# Substitutions in a minibinder against an SsgA family regulator

The target is an SsgA family sporulation and cell division regulator from Actinomycetes: MSWDVLLLRLPDDITSVQEIPADHAPAPLGPRHDVLAAVARAVPGADLSDPGWGTLSGPTWSIELNIGSKDPVDSIMLHIRGSGDDVLTPVFRLAGSLRCGALDCTDGELLAPGRPSGWHAFQQFRDQVVGPSR

The starting design is a minibinder of 63 residues: MYSEDDIDKALEIIDEMYEIKESNPDPSEADRQVFDMLEEHPHNMVILVLRIMAEFNKARRRQ

The two are predicted to dock like this:
């Protein structure tokens, strides 16, 4: 079970998916070559040998970057596994490099530096679902 | 703001997401196919799907 974070172009000043107008159609992140270059700059340790499916590993976590094959790239889904808050550093680097929002798909909240994230709550829920508590 | 037809379409997309996950035992392949399917829909419909799922997830945590 992964913690899913969607990178997409969003209006400034929203904090929740519930604040996005019903008729809002986010602009693409950009042309595919620009998006891939921005990803490589934000996370130079990522393996982009398959440019549609990047991987990045940390000491206690992993990220799969589901970029897909579209041109332009509309959005990127991050599939995050493991533990530890240092996974948020590459997430925010990606969002900054792509000039986009990072949406926590579990609770519908936008991630922001200095705001508590749903990452810890997700880890607790996943651990209850996957196996016996100990 | 969302019509009943919009809600019905979003629920069909959510059902398809679960069907893809059930038919693909490899989590990464399931995730690829789910995202490919979501990208066939307008972004405002994908956002509605995420709104519904976020409310569903909040309700499940309270149980």
């Amino acid at each position: 079970m992964s913690w899913d974070v969607l990178l997409l172009r969003l209006p400034d000043d929203i904090t929740s998916v519930q604040e996005i107008p019903a008729d809002h159609a986010p602009a693409p992140l950009g042309p595919r070559h620009d998006v891939l270059a921005a990803v490589a700059r934000a996370v130079p340790g990522a393996d982009l040998s398959d440019p549609g499916w990047g991987t990045l590993s940390g000491p206690t976590w992993s990220i799969e970057l589901n970029i897909g094959s579209k041109d332009p790239v509309d959005s990127i889904m991050l599939h995050i596994r493991g533990s530890g808050d240092d996974v948020l550093t590459p997430v925010f680097r990606l969002a900054g490099s792509l000039r986009c929002g990072a949406l926590d798909c579990t609770d519908g909240e936008l991630l922001a530096p200095g705001r508590p994230s749903g990452w810890h709550a997700f880890q607790q829920f996943r651990d209850q679902v996957v196996g016996p508590s100990r | 703001m969302y019509s009943e037809d919009d809600i019905d379409k979003a629920l069909e997309i959510i059902d398809e997401m679960y069907e893809i996950k059930e038919s693909n035992p490899d989590p990464s392949e399931a995730d690829r196919q789910v995202f490919d399917m979501l990208e066939e829909h307008p972004h405002n419909m994908v956002i509605l799907v995420l709104r519904i799922m976020a409310e569903f997830n909040k309700a499940r945590r309270r149980q």

The site includes target strands bearing W53, E64, N66, I76, M77, H79 and R81, a helical stretch with V17 and Q18, and loops around I20 to P26, K70 and C105 to D107. The binder meets it mainly with helices 2 and 3.

Every structure and effect described here is computed, not measured. Each mutant is made from and compared with the template, the best design so far. Substitutions are always in the binder.

## E to Q at position 39

If I introduce E to Q at position 39, does predicted binding go down? No, it holds steady.

In helix 2, E39 rests against target K70 and shares a backbone hydrogen bond with it. Q39 stays in contact without that bond, and binder R51 loses backbone hydrogen bonds with target Q18 and I20. These losses appear to cost little, and the template is unchanged.

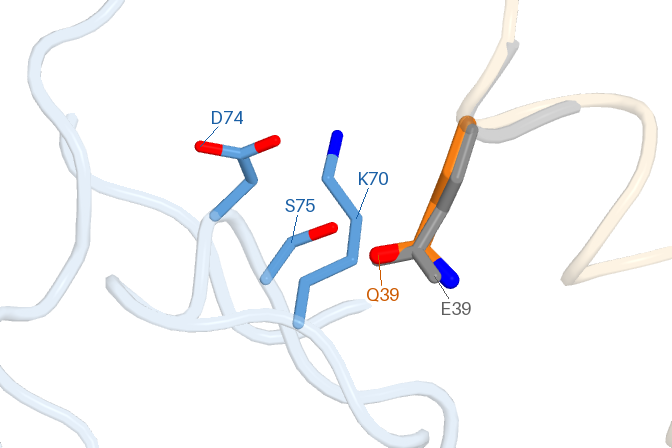
E to Q at position 39, with the old side chain in gray, the new one in orange and target K70, D74 and S75 in blue. Each close-up shows one of several predicted models, with close polar atoms joined by dashes; the discussion ignores those that don't recur across predictions.

## R to V at position 51

True or false: R to V at position 51 weakens predicted binding. True, it becomes weaker.

From helix 3, R51 hydrogen bonds to the backbone of target V17, Q18 and I20. Valine still touches V17 and Q18, but its short, nonpolar side chain cannot donate hydrogen bonds, which probably explains the decline. The template keeps R51.

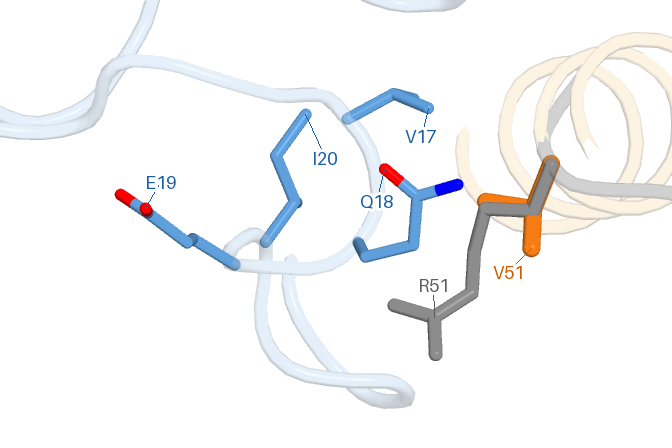
R to V at position 51, with target V17, Q18, E19 and I20.

## E to I at position 55

True or false: the mutant with E to I at position 55 is expected to bind better than the template. False, the two tie.

Both residues only graze target Q18 from helix 3. Binder K58 gains a salt bridge with target E109 and a hydrogen bond to the D107 backbone, while binder D31 and R51 lose bonds to target N66 and V17. These changes may cancel out, and E55 stays.

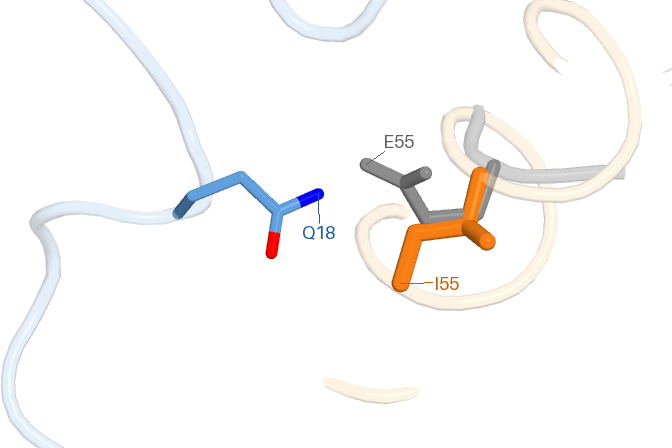
E to I at position 55, beside target Q18.

## N to Q at position 57

Should the mutant with N to Q at position 57 be considered a downgrade from the template? Yes, it is a predicted downgrade.

N57, in helix 3, lies against target T106 and hydrogen bonds to its backbone. Glutamine keeps the contact but loses the bond, plausibly because its extra methylene carries the amide out of register. N57 is retained.

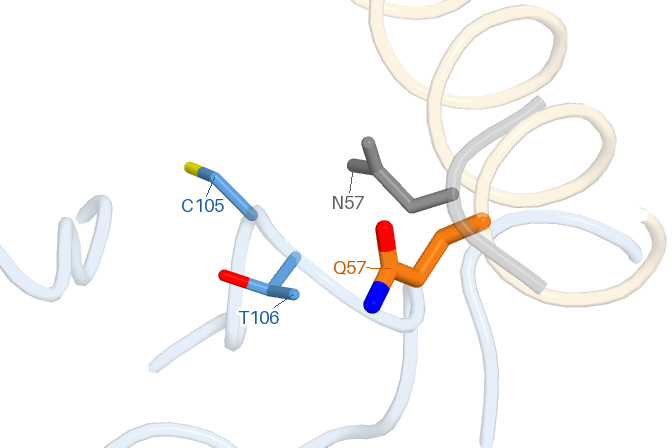
N to Q at position 57, with target C105 and T106.

## M to L at position 53

Does M to L at position 53 strengthen or weaken the modelled complex? It does neither.

Methionine and leucine each just brush target T106 from helix 3. Exchanging hydrophobic residues at such a marginal contact seems to matter little, and M53 remains.

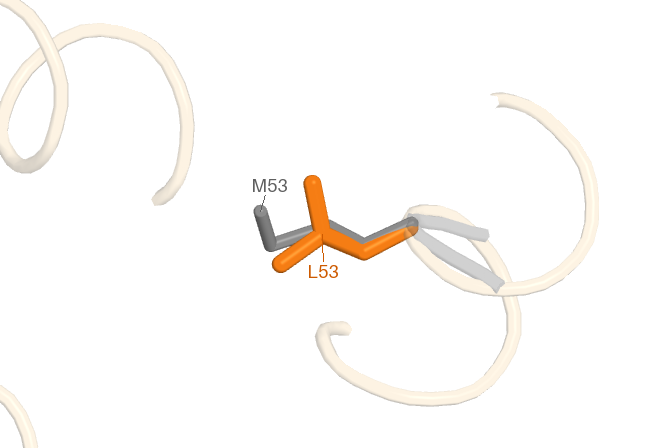
M to L at position 53, with no target residue near enough to draw.

## L to A at position 50

If I introduce L to A at position 50, does predicted binding go down? Yes, it drops sharply.

L50 in helix 3 sits against target C105. Alanine still reaches C105 but offers much less nonpolar surface, a likely cause of the drop. Binder R51 also loses hydrogen bonds with target V17 and Q18. New contacts from binder N44 to target A22 and binder R60 to target F125 do not compensate, so L50 stays.

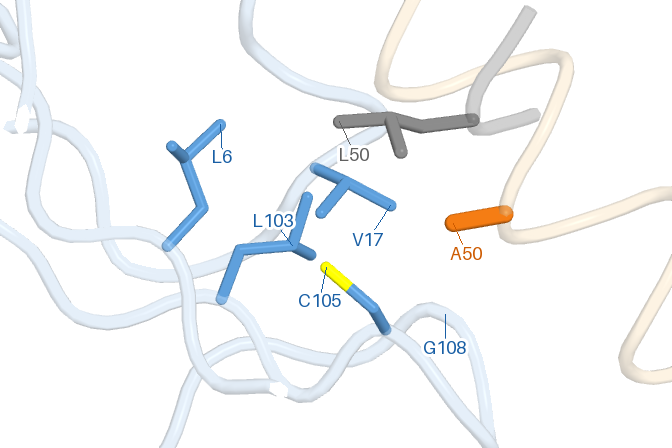
L to A at position 50, among target L6, V17, L103, C105 and G108.

## H to G at position 43

True or false: H to G at position 43 makes the design a weaker binder in the prediction. False, it is predicted to bind more strongly.

H43, in helix 3, contacts target P26 and D74 and hydrogen bonds to the P26 backbone. Glycine keeps only a faint touch on P26, so the contacts do not explain the gain. Removing the ring may relieve crowding or let the backbone settle. This mutant becomes the template.

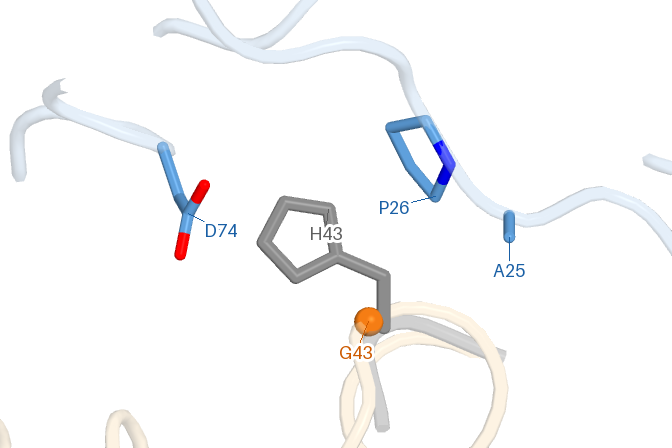
H to G at position 43, with target A25, P26 and D74.

## D to L at position 31

True or false: D to L at position 31 would outperform the template in computed binding. False, it falls far behind.

D31 in helix 2 forms a salt bridge with target R81, leans on H79 and shares a backbone hydrogen bond with N66. Leucine keeps only the H79 contact, and binder R51 and E55 lose hydrogen bonds with target Q18. The salt bridge appears to outweigh any repulsion from nearby target D4 and E64. D31 stays.

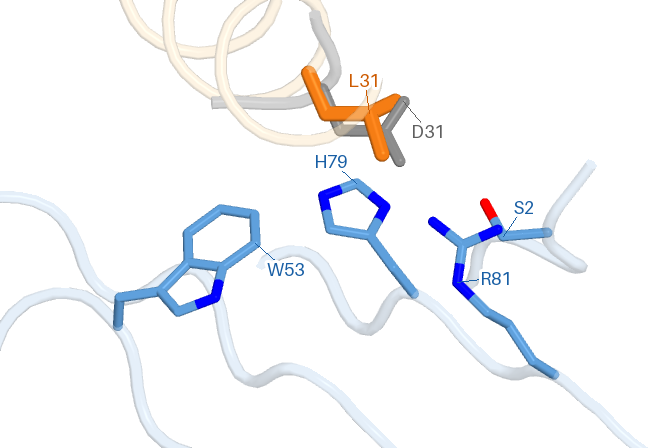
D to L at position 31, with target S2, W53, H79 and R81.

## P to Q at position 27

Is P to Q at position 27 a downgrade from the template? No, the prediction makes it essentially a lateral move.

P27 in helix 2 scarcely reaches target R81, whereas glutamine hydrogen bonds to R81 and to the backbone of target M1. Such bonds may merely replace bonds to water. The substitution is not carried forward.

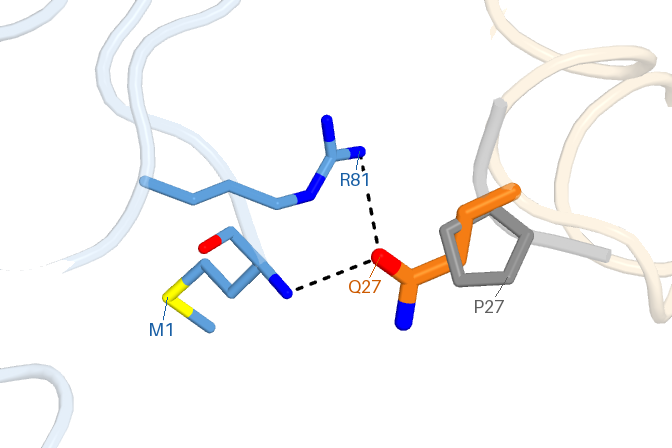
P to Q at position 27, with target M1 and R81.

## L to G at position 50

Does L to G at position 50 strengthen or weaken the modelled complex? It weakens it greatly.

Glycine all but loses contact with target C105. Binder I47 also comes off target P26, and binder R51 loses hydrogen bonds with target V17 and Q18. Together with the alanine mutant, this suggests that leucine's bulk helps seat helix 3, though glycine may also destabilize the helix. L50 is kept.

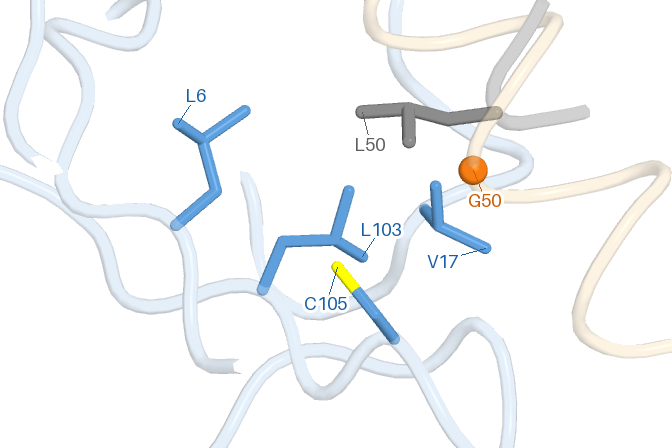
L to G at position 50, among target L6, V17, L103 and C105.

## E to Q at position 39, alongside G43

If I introduce E to Q at position 39 now that the template carries G43, does predicted binding go down? No, it again holds steady.

Both residues contact target K70, but this time it is glutamine that has the backbone hydrogen bond. Binder F35 also picks up target S75. Neither that bond nor the negative charge seems decisive, and E39 stays.

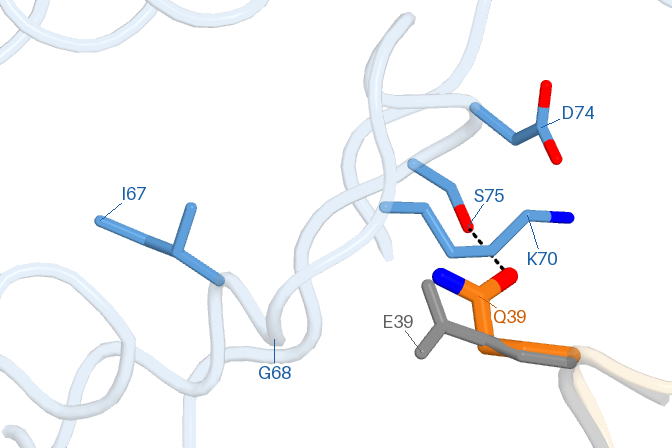
E to Q at position 39, with target I67, G68, K70, D74 and S75.

## S to D at position 28

True or false: S to D at position 28 weakens predicted binding. False; it barely shifts.

S28 in helix 2 touches target W53 and hydrogen bonds to E64. Aspartate keeps the W53 contact but trades the bond for a like charge near E64, and binder R51 loses bonds with target V17 and Q18. Added contacts with target W53, S75 and A22 may offset this. The template keeps S28.

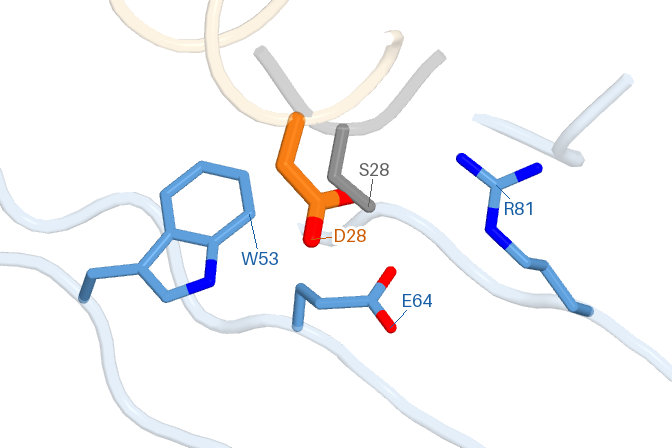
S to D at position 28, with target W53, E64 and R81.

## E to D at position 39

True or false: the mutant with E to D at position 39 is expected to bind better than the template. False, it underperforms.

Aspartate keeps the contact with target K70 and adds a salt bridge and a backbone hydrogen bond. However, the shorter side chain puts its charge near target D74. That repulsion, seen with neither glutamate nor glutamine, may outweigh the gains. E39 remains.

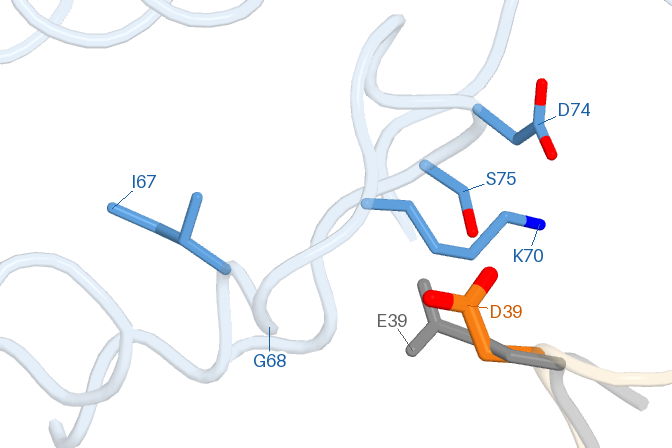
E to D at position 39, with target I67, G68, K70, D74 and S75.

## D to Y at position 31

Should D to Y at position 31 count as a downgrade? Yes, a large predicted downgrade.

Tyrosine keeps the contact with target H79 and the backbone bond with N66, and adds a hydrogen bond to target S2. Like leucine, it loses the salt bridge with R81, which points to that charge pair as the feature that matters. D31 is retained.

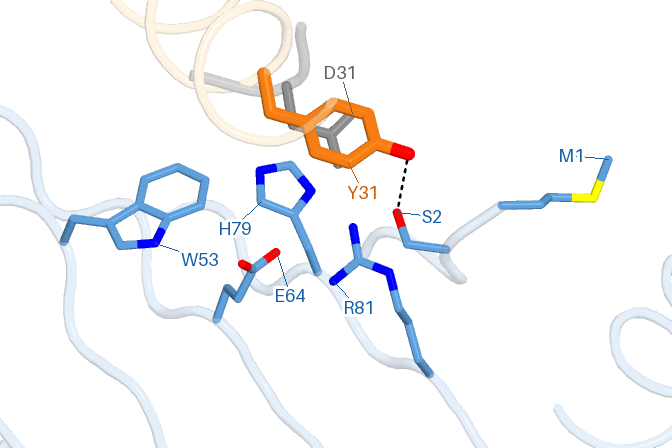
D to Y at position 31, with target M1, S2, W53, E64, H79 and R81.

## D to S at position 26

Does D to S at position 26 strengthen or weaken the predicted complex? It does neither.

This position lies in the loop before helix 2, where neither residue makes lasting contact with the target, so there is presumably little to gain or lose. The template is unchanged.

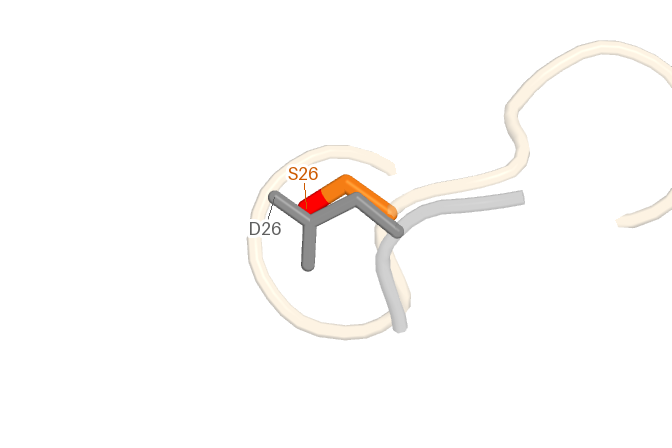
D to S at position 26, with no target residue close enough to show.

## R to E at position 60

If I introduce R to E at position 60, does computed binding go down? No, it stays level.

R60, late in helix 3, only skims target F125, and glutamate finds no consistent partner. The position seems too peripheral for even a charge reversal to register. R60 stays.

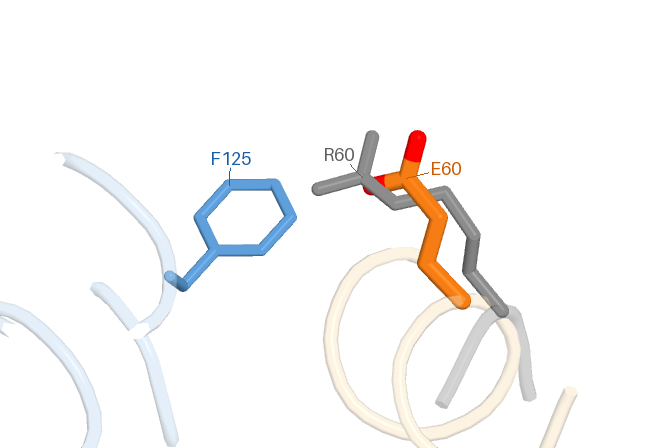
R to E at position 60, beside target F125.

## E to Q at position 55

True or false: E to Q at position 55 lowers predicted affinity. False; it hardly moves.

In this template E55 lies against target Q18 and hydrogen bonds to it, and glutamine does the same. Since isoleucine also ties in the starting design, this position appears tolerant. E55 is kept.

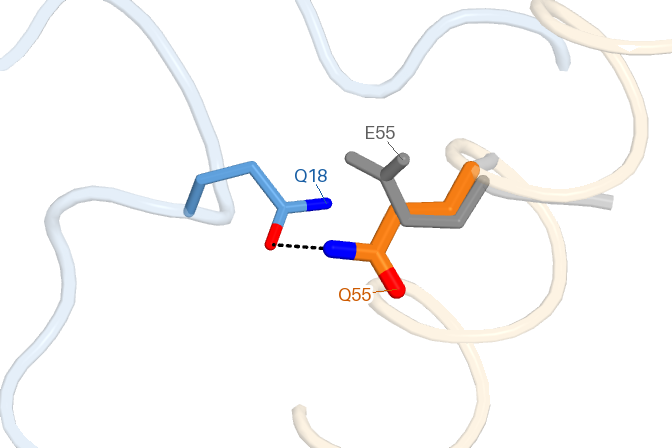
E to Q at position 55, beside target Q18.

## N to H at position 44

True or false: N to H at position 44 would beat the template in predicted binding. False, the two tie.

N44 in helix 3 lightly touches target A22, H24 and P26, while histidine settles against D23. Moving the contact along the same target loop apparently brings no net benefit, and N44 remains.

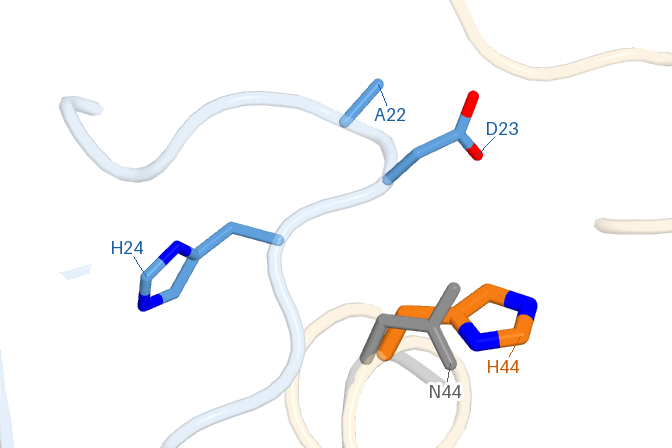
N to H at position 44, with target A22, D23 and H24.

## R to K at position 51

Should the mutant with R to K at position 51 be considered a downgrade? No, it is a predicted upgrade.

Lysine gives up some of arginine's hydrogen bonds to target V17 and Q18, but keeps backbone bonds with Q18 and I20 and rests against all three residues. Binder N44 also gains contact with target A25. Unlike valine, lysine remains a long, positive hydrogen bond donor, and its slimmer tip may fit better than arginine's. This mutant becomes the template.

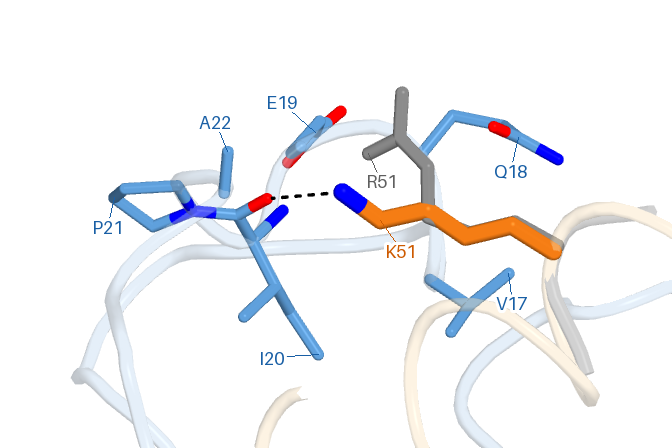
R to K at position 51, with target V17 through A22.

## What this target wants from a binder

The best design overall combines H to G at position 43 with R to K at position 51, and is predicted to bind far better than the start: MYSEDDIDKALEIIDEMYEIKESNPDPSEADRQVFDMLEEHPGNMVILVLKIMAEFNKARRRQ

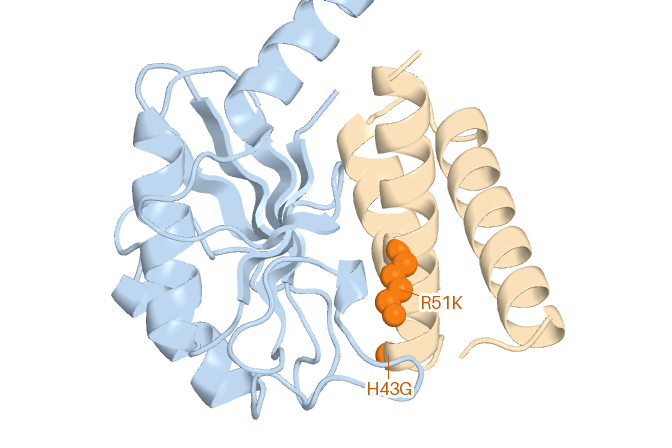
The whole final complex, with the target pale blue, the binder pale orange and the side chains that differ from the start as orange spheres.

The predictions depend most on binder positions 31 and 50. They favor aspartate at 31, paired with target R81, and a bulky nonpolar residue such as leucine at 50, against target C105. They also favor a long, positive donor at 51, with lysine ahead of arginine, asparagine at 57 to reach the target T106 backbone, and glycine over histidine at 43.

In the final model, binder R32 meets target D50 and W53, binder F35 covers target N66, I76 and M77, and binder I47 lies on target I20 and P26, though no mutant tests these positions. Binder positions 26, 27, 28, 44, 53, 55 and 60 tolerate the substitutions tried, and 39 accepts glutamate or glutamine.

The predictions argue against removing the charge at 31, shrinking 50, placing a short nonpolar residue at 51, lengthening 57, or using aspartate at 39, where its charge comes close to target D74.